# Side-chain changes in a nanobody against a Gemmatimonadaceae protein

The target was a ubiquitin-like domain-containing protein from a Gemmatimonadaceae bacterium.

Target sequence: MTSIPFVQSLRTTRDVIRVGDANGAALYVRVEVPDVWDVVRVAASPDASVQSVKSAALAELVPGAEERAWVIKLRGFEVLDESRSLTQAGAVNGTIFLLTHRRRRAVK

Starting nanobody, numbered sequentially along the chain: QVQLVESGGGLVQPGGSLRLSCAASGFTLSDYWMSWVRQAPGEGFEWVSSIHRDGETHDGDSAKGRFTTSRDDAKNTLYLQMSNLQPEDTGVYYCATRDVPDFGTDEVSWGQGTQVTVSS

Modelled complex:
Amino acid sequence: MTSIPFVQSLRTTRDVIRVGDANGAALYVRVEVPDVWDVVRVAASPDASVQSVKSAALAELVPGAEERAWVIKLRGFEVLDESRSLTQAGAVNGTIFLLTHRRRRAVK
Amino acid sequence: QVQLVESGGGLVQPGGSLRLSCAASGFTLSDYWMSWVRQAPGEGFEWVSSIHRDGETHDGDSAKGRFTTSRDDAKNTLYLQMSNLQPEDTGVYYCATRDVPDFGTDEVSWGQGTQVTVSS
């Protein structure tokens, strides 16, 4: 009944990034960035904008990124108005955003 | 209990091919960002290739053009087709989830790995 052990020496220990007023209720979300094979956890106020979460993830994972060249998606769809708060965009605790560089349409 | 079991490694000559498999149990592979990573003796871990939840693949520099990641949802199994293998591809290959939300942390889950040795 022994499970196959994990290789724990590869565990990432990246700290949770805080966005907005973290003294109140926070949404805990993740931003997956496949272009660099990494992910950040973000504790954000529900009133924080999607743009602020995108910016924090890019600052951590892709320093120097031109933010307009990157797409943040929620449940498969681009968040078109990044100035909306996380709650207005439909994020809840546990939400996973995808953040990726805009690609040519020739690749599926 | 979540398990990832890699298989298909072995000894091959330079220029050879191998197909690695990773059988997952305890979760549905297609719900997760799945990846192949490798570790050569005395080295750190290197990302090889991944398939995101939406089915889009992304490759690390060493894999580009030679390795293909795929997923068989019916078998809940991840694959890595490797071609034109070279001695620098030698190492232990692991399949891993990049994001493990159902396990209470953001840590990567790993299998025990499968050895690939490329030697003349």

All structures were computer models, and the effects on binding were predicted from them, not measured.

## Asp99His

The first candidate changed the nanobody's CDR3 residue Asp99, which formed a salt bridge with target Arg30 but lay near the like charge of target Glu32. The change was expected to hurt. No reliable binding mode emerged, suggesting that the salt bridge mattered more than the nearby repulsion.

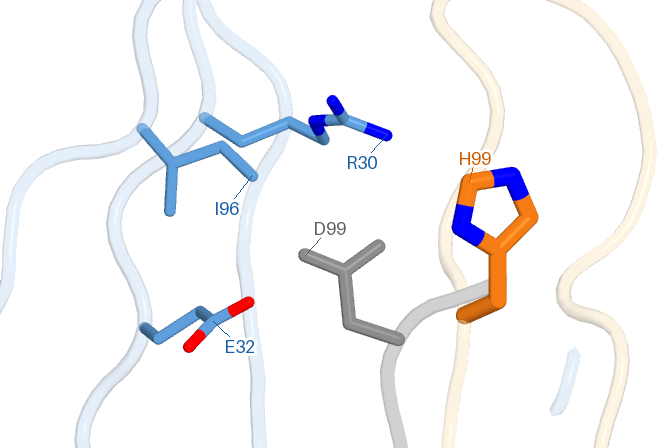
Asp99His near target Arg30, Glu32 and Ile96, with the old side chain gray, the new one orange and target residues blue. These views use one predicted model apiece and draw its polar contacts as dashes; some don't hold up in repeat predictions, and the text doesn't count them.

## Ser50Leu, His58Leu and Thr105Asp

In CDR2, Ser50 grazed target Trp37 and His58 rested on target Pro34, while Thr105 in CDR3 brushed target Arg11 and Arg30. This candidate came out far behind in the prediction. Its placement was uncertain, and no single change could be blamed.

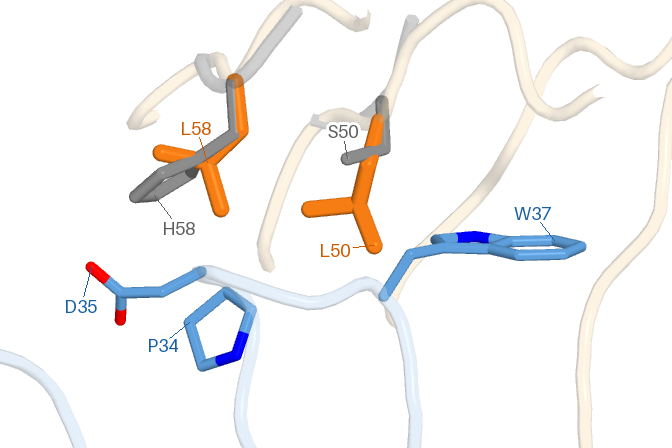
His58Leu and Ser50Leu, overlaid on the earlier pose, with target Pro34, Asp35 and Trp37.

## Ser50Lys

Ser50, at the edge of target Trp37, was next changed alone. Lysine was expected to hurt badly. The model found no convincing complex, perhaps because a long, charged side chain could not fit where a small serine had sat.

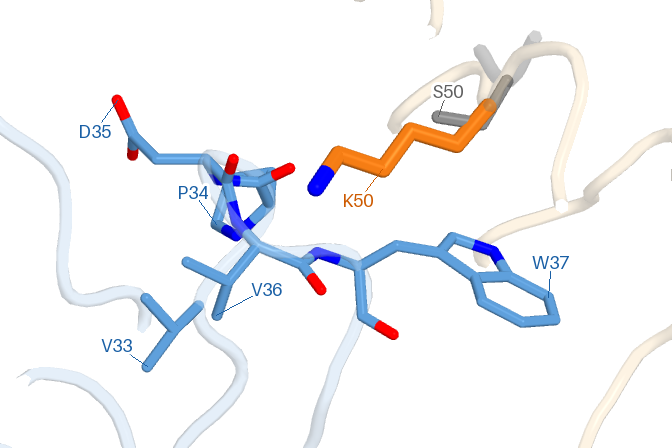
Ser50Lys, overlaid on the earlier pose, beside target residues Val33 to Trp37.

## Ser35Arg, Glu107Leu and Ser109Gly

Ser35 in CDR1 lay against target Trp37 and hydrogen-bonded to it. In CDR3, Glu107 paired with target Arg11, and Ser109 had no stable partner. The prediction put this candidate far behind the parent sequence, with no dependable pose. Crowding the tryptophan and removing a salt bridge were both plausible causes.

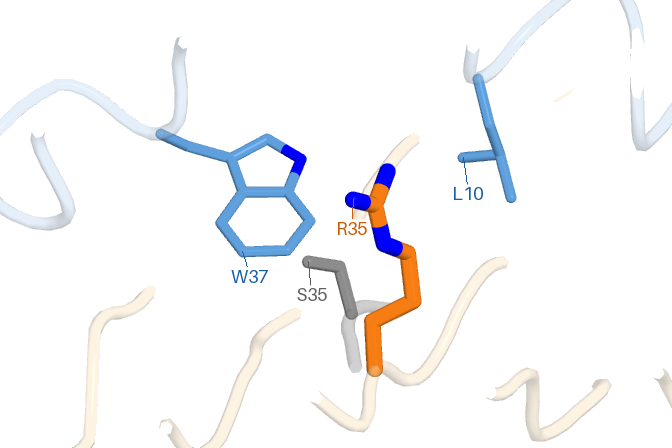
Ser35Arg with target Leu10 and Trp37.

## Glu56Ser

Glu56 in CDR2 made no lasting contact with the target. Serine there came out behind in the prediction. The complex could not be modelled with confidence, a result the contacts did not explain.

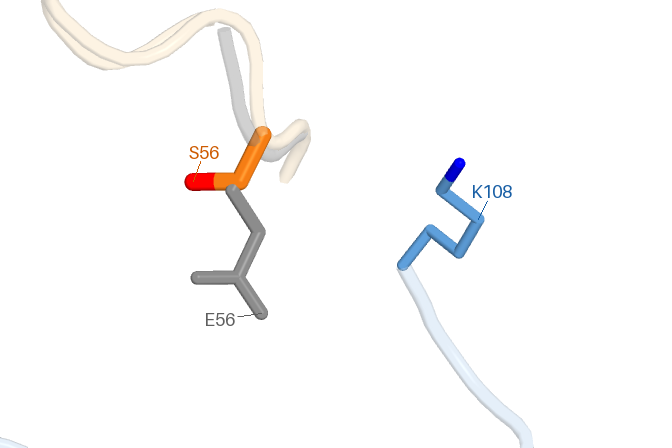
Glu56Ser, overlaid on the earlier pose, with target Lys108.

## Trp33Phe, Pro101Leu and Thr105Gly

Trp33 in CDR1 covered target Glu32, Val33, Pro34, Trp37 and Asp38. In CDR3, Pro101 skimmed target Arg30, and Thr105 skimmed both Arg11 and Arg30. Together the changes were expected to hurt, and they left the pose unresolved. The smaller ring may have covered less surface, though altered CDR3 flexibility could also have contributed.

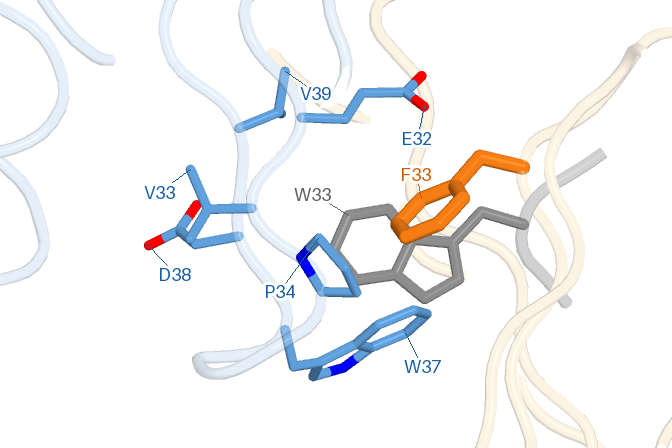
Trp33Phe beside target Glu32, Val33, Pro34, Trp37, Asp38 and Val39.

## His58Tyr, Asp99His and Pro101Val

His58 rested on target Pro34, Asp99 paired with target Arg30, and Pro101 lightly touched that same arginine. This candidate came out ahead in the prediction and became the parent sequence.

The nanobody shifted on the target. Tyr58 lay against target Pro34 and Asp35 and hydrogen-bonded to target Thr100, while His99 and Val101 had no steady partners. Tyrosine's longer reach may have helped, but its effect was not isolated. Asp99His had been unfavorable alone, so a change that lost by itself could still belong to a favorable combination.

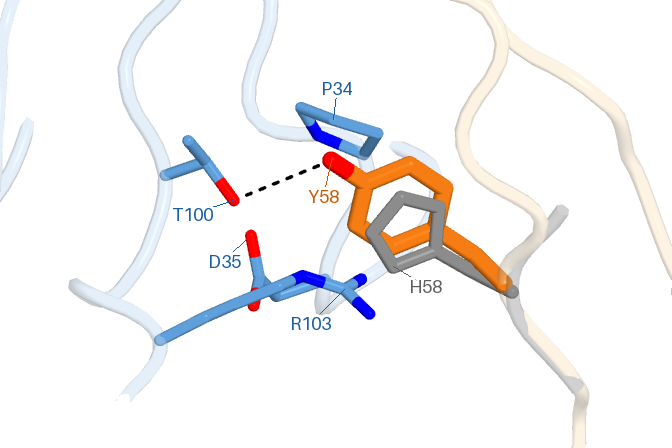
His58Tyr with target Pro34, Asp35, Thr100 and Arg103.

## Asp54Lys, Thr105Ser and Asp106Asn

In the new parent sequence, Asp54 in CDR2 touched target Leu98, Thr105 had no stable contact, and Asp106 in CDR3 formed a salt bridge with target Arg30. The three changes were expected to hurt.

The pose moved again. Ser105 hydrogen-bonded to the backbone of target Arg14, and Asn106 to target Thr12, Asp38 and Val39. However, Lys54 found no partner, and the nanobody's His52 and Tyr58 lost contact with target Pro34 and Asp35, respectively. The new hydrogen bonds apparently did not repay the lost charge pair and packing.

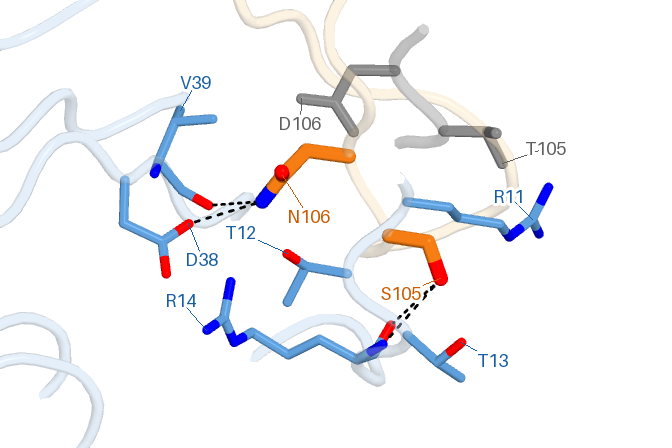
Asp106Asn and Thr105Ser with target Arg11 to Arg14, Asp38 and Val39, the old binder overlaid on the new pose.

## His52Ser

His52 in CDR2 hydrogen-bonded to target Glu32 and nestled against target Pro34 and Leu98. With serine, the candidate fell far behind in the prediction and had no trustworthy pose. Serine was probably too short to replace either the hydrogen bond or the ring's packing.

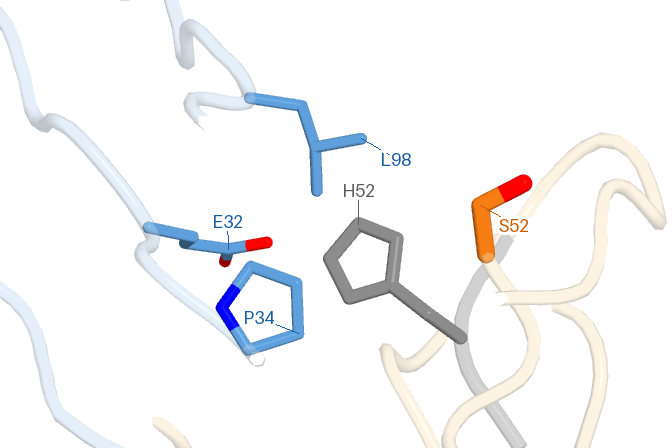
His52Ser with target Glu32, Pro34 and Leu98.

## Ser50Phe, Glu56Tyr and Tyr58Thr

Ser50 still grazed target Trp37, and Glu56 now formed a salt bridge with target Arg103. Tyr58 engaged target Pro34, Asp35 and Thr100. Replacing all three was expected to hurt severely, and no clear binding mode remained. The causes could not be separated, but every larger residue tried at position 50 had appeared in a candidate that fared poorly, consistent with limited room.

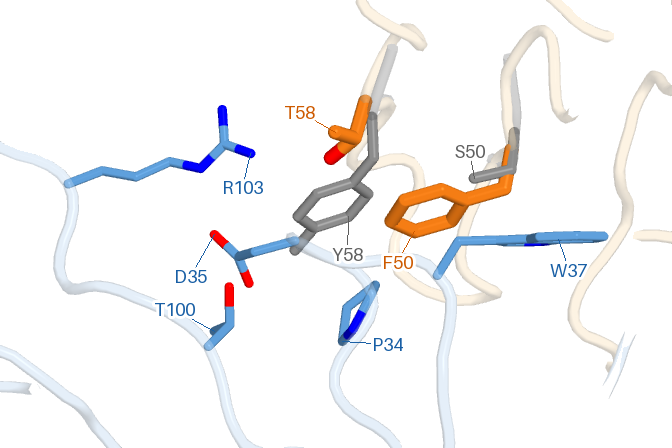
Tyr58Thr and Ser50Phe, overlaid on the earlier pose, with target Pro34, Asp35, Trp37, Thr100 and Arg103.

## Arg98Lys

Arg98 in CDR3 had bonded to target Trp37 and Asp38 at the start, but in the parent sequence it only brushed target Leu10 and Val39. Lysine was expected to help, and this candidate became the parent sequence.

Lys98 lay along target Trp37 and hydrogen-bonded to its backbone. Elsewhere, the nanobody's Leu4 gained contact with target Val7, Asp102 gained a backbone hydrogen bond with target Arg30, and Phe103 reached target Val29. The slimmer side chain kept the positive charge and may have let CDR3 settle more closely.

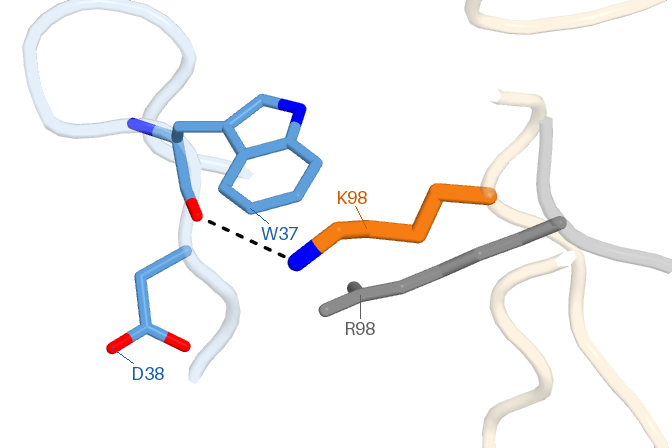
Arg98Lys with target Trp37 and Asp38, the old binder overlaid on the new pose.

## Trp33Phe, Tyr58His and Asp102Asn

Trp33 spanned target Glu32, Pro34, Trp37 and Asp38, Tyr58 touched target Pro34, Asp35 and Thr100, and Asp102 in CDR3 made its backbone hydrogen bond with target Arg30. In the prediction this candidate came out far behind, without a credible pose. Shrinking two aromatic residues around target Pro34 was a possible reason, though the lost charge at position 102 could also have mattered.

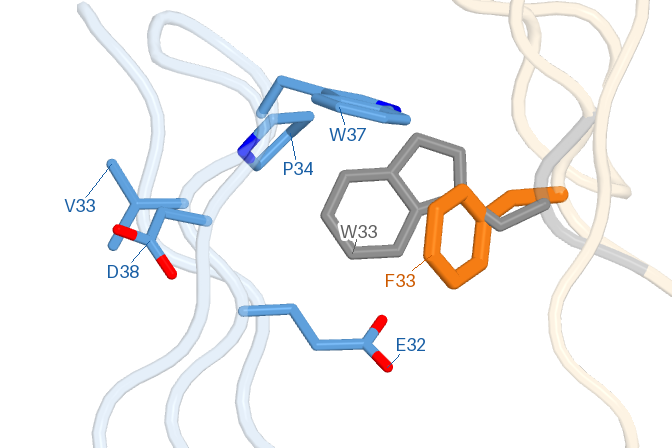
Trp33Phe, overlaid on the earlier pose, with target Glu32, Val33, Pro34, Trp37 and Asp38.

## Arg53Tyr

Arg53 in CDR2 formed a salt bridge with target Glu32. The change to tyrosine was expected to hurt. Tyr53 still touched and hydrogen-bonded to that glutamate, while the nanobody's Gln112 lost contact with target Pro5. A neutral hydrogen bond seemed a poorer match for the acid than a positive charge.

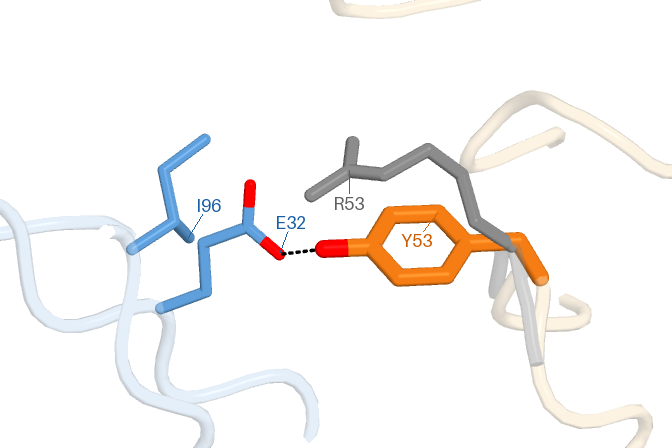
Arg53Tyr with target Glu32 and Ile96.

## Trp33Phe, Thr57Ile and Phe103Trp

Trp33 covered the patch around target Pro34 and Trp37, and Thr57 in CDR2 had no steady partner. Phe103 in CDR3 sat among target Val16, Tyr28, Val29, Arg30 and Arg41, with backbone hydrogen bonds to both arginines. The prediction left this candidate far behind and its pose uncertain. Tryptophan may have overfilled the site at position 103, but Trp33Phe clouded that reading.

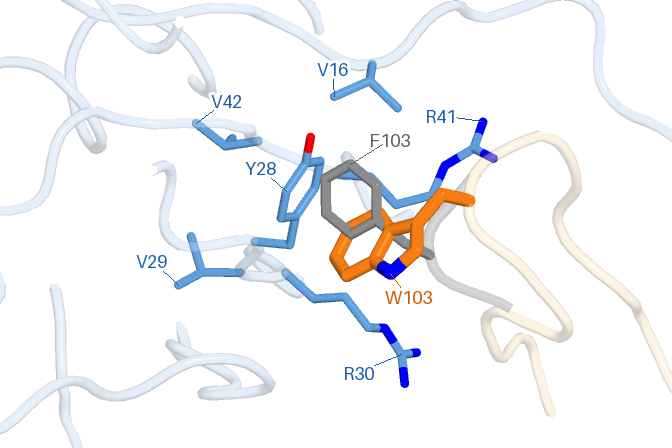
Phe103Trp among target Val16, Tyr28, Val29, Arg30, Arg41 and Val42.

## Trp33Gln

This candidate changed only Trp33, which lay across target Glu32, Pro34, Trp37 and Asp38. Glutamine was expected to hurt greatly, and no well-defined complex formed in the model. A flexible polar side chain probably could not replace the broad indole ring, in keeping with the setbacks in all the candidates carrying Phe33.

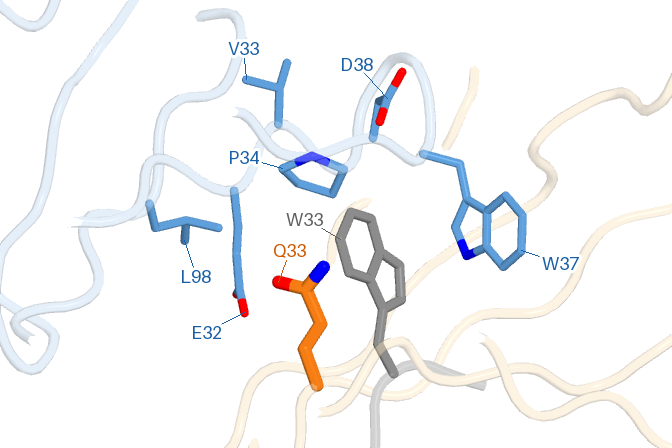
Trp33Gln with target Glu32, Val33, Pro34, Trp37, Asp38 and Leu98.

## His52Ile

His52 combined a hydrogen bond to target Glu32 with packing against target Pro34 and Leu98. Isoleucine came out far behind in the prediction.

Ile52 kept the packing but lost the hydrogen bond. The nanobody's Val108 gained contact with target Trp37, but Lys98 lost its bond to that residue's backbone, and Ser109 and Gln112 left target Val7 and Pro5. Taken with the serine result, this suggested that position 52 needed both bulk and a polar group able to reach the glutamate.

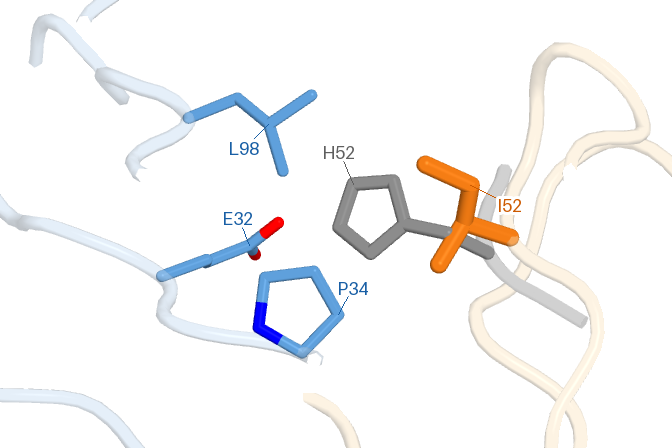
His52Ile with target Glu32, Pro34 and Leu98.

## What the predictions favored against this target

The best design carried His58Tyr, Arg98Lys, Asp99His and Pro101Val. It came out far ahead of the starting nanobody in the prediction, with a moderately confident interface.

Final sequence: QVQLVESGGGLVQPGGSLRLSCAASGFTLSDYWMSWVRQAPGEGFEWVSSIHRDGETYDGDSAKGRFTTSRDDAKNTLYLQMSNLQPEDTGVYYCATKHVVDFGTDEVSWGQGTQVTVSS

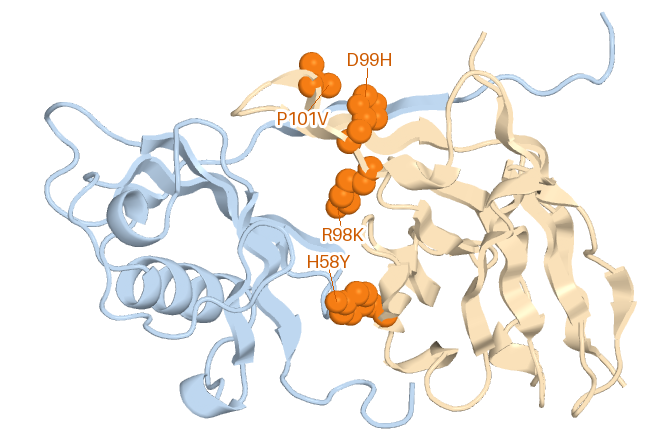
The final complex, with the target pale blue, the binder pale orange and the changed side chains as orange spheres.

The predictions favored close packing around target Pro34 and Trp37, supplied by the nanobody's large aromatic Trp33 and Tyr58, framework Val37 and Trp47, and slender Lys98, with small serines at positions 35 and 50. Target Glu32 was best met by a hydrogen-bonding ring at nanobody position 52 and a positive charge at 53.

In CDR3, the favored design placed Phe103 among target Val16, Tyr28 and Val29, paired acidic Asp106 with target Arg30 and Arg41, and paired Glu107 with target Arg11. The backbones of nanobody residues 104, 106, 108 and 110 bonded to target Arg14, Thr12, Leu10 and Gln8, respectively. These features rested on modelled contacts and combined changes, so their individual worth was less certain.

The predictions argued against shrinking Trp33, enlarging Ser50, giving up either the bulk or the polarity of His52, and trading salt bridges for neutral hydrogen bonds.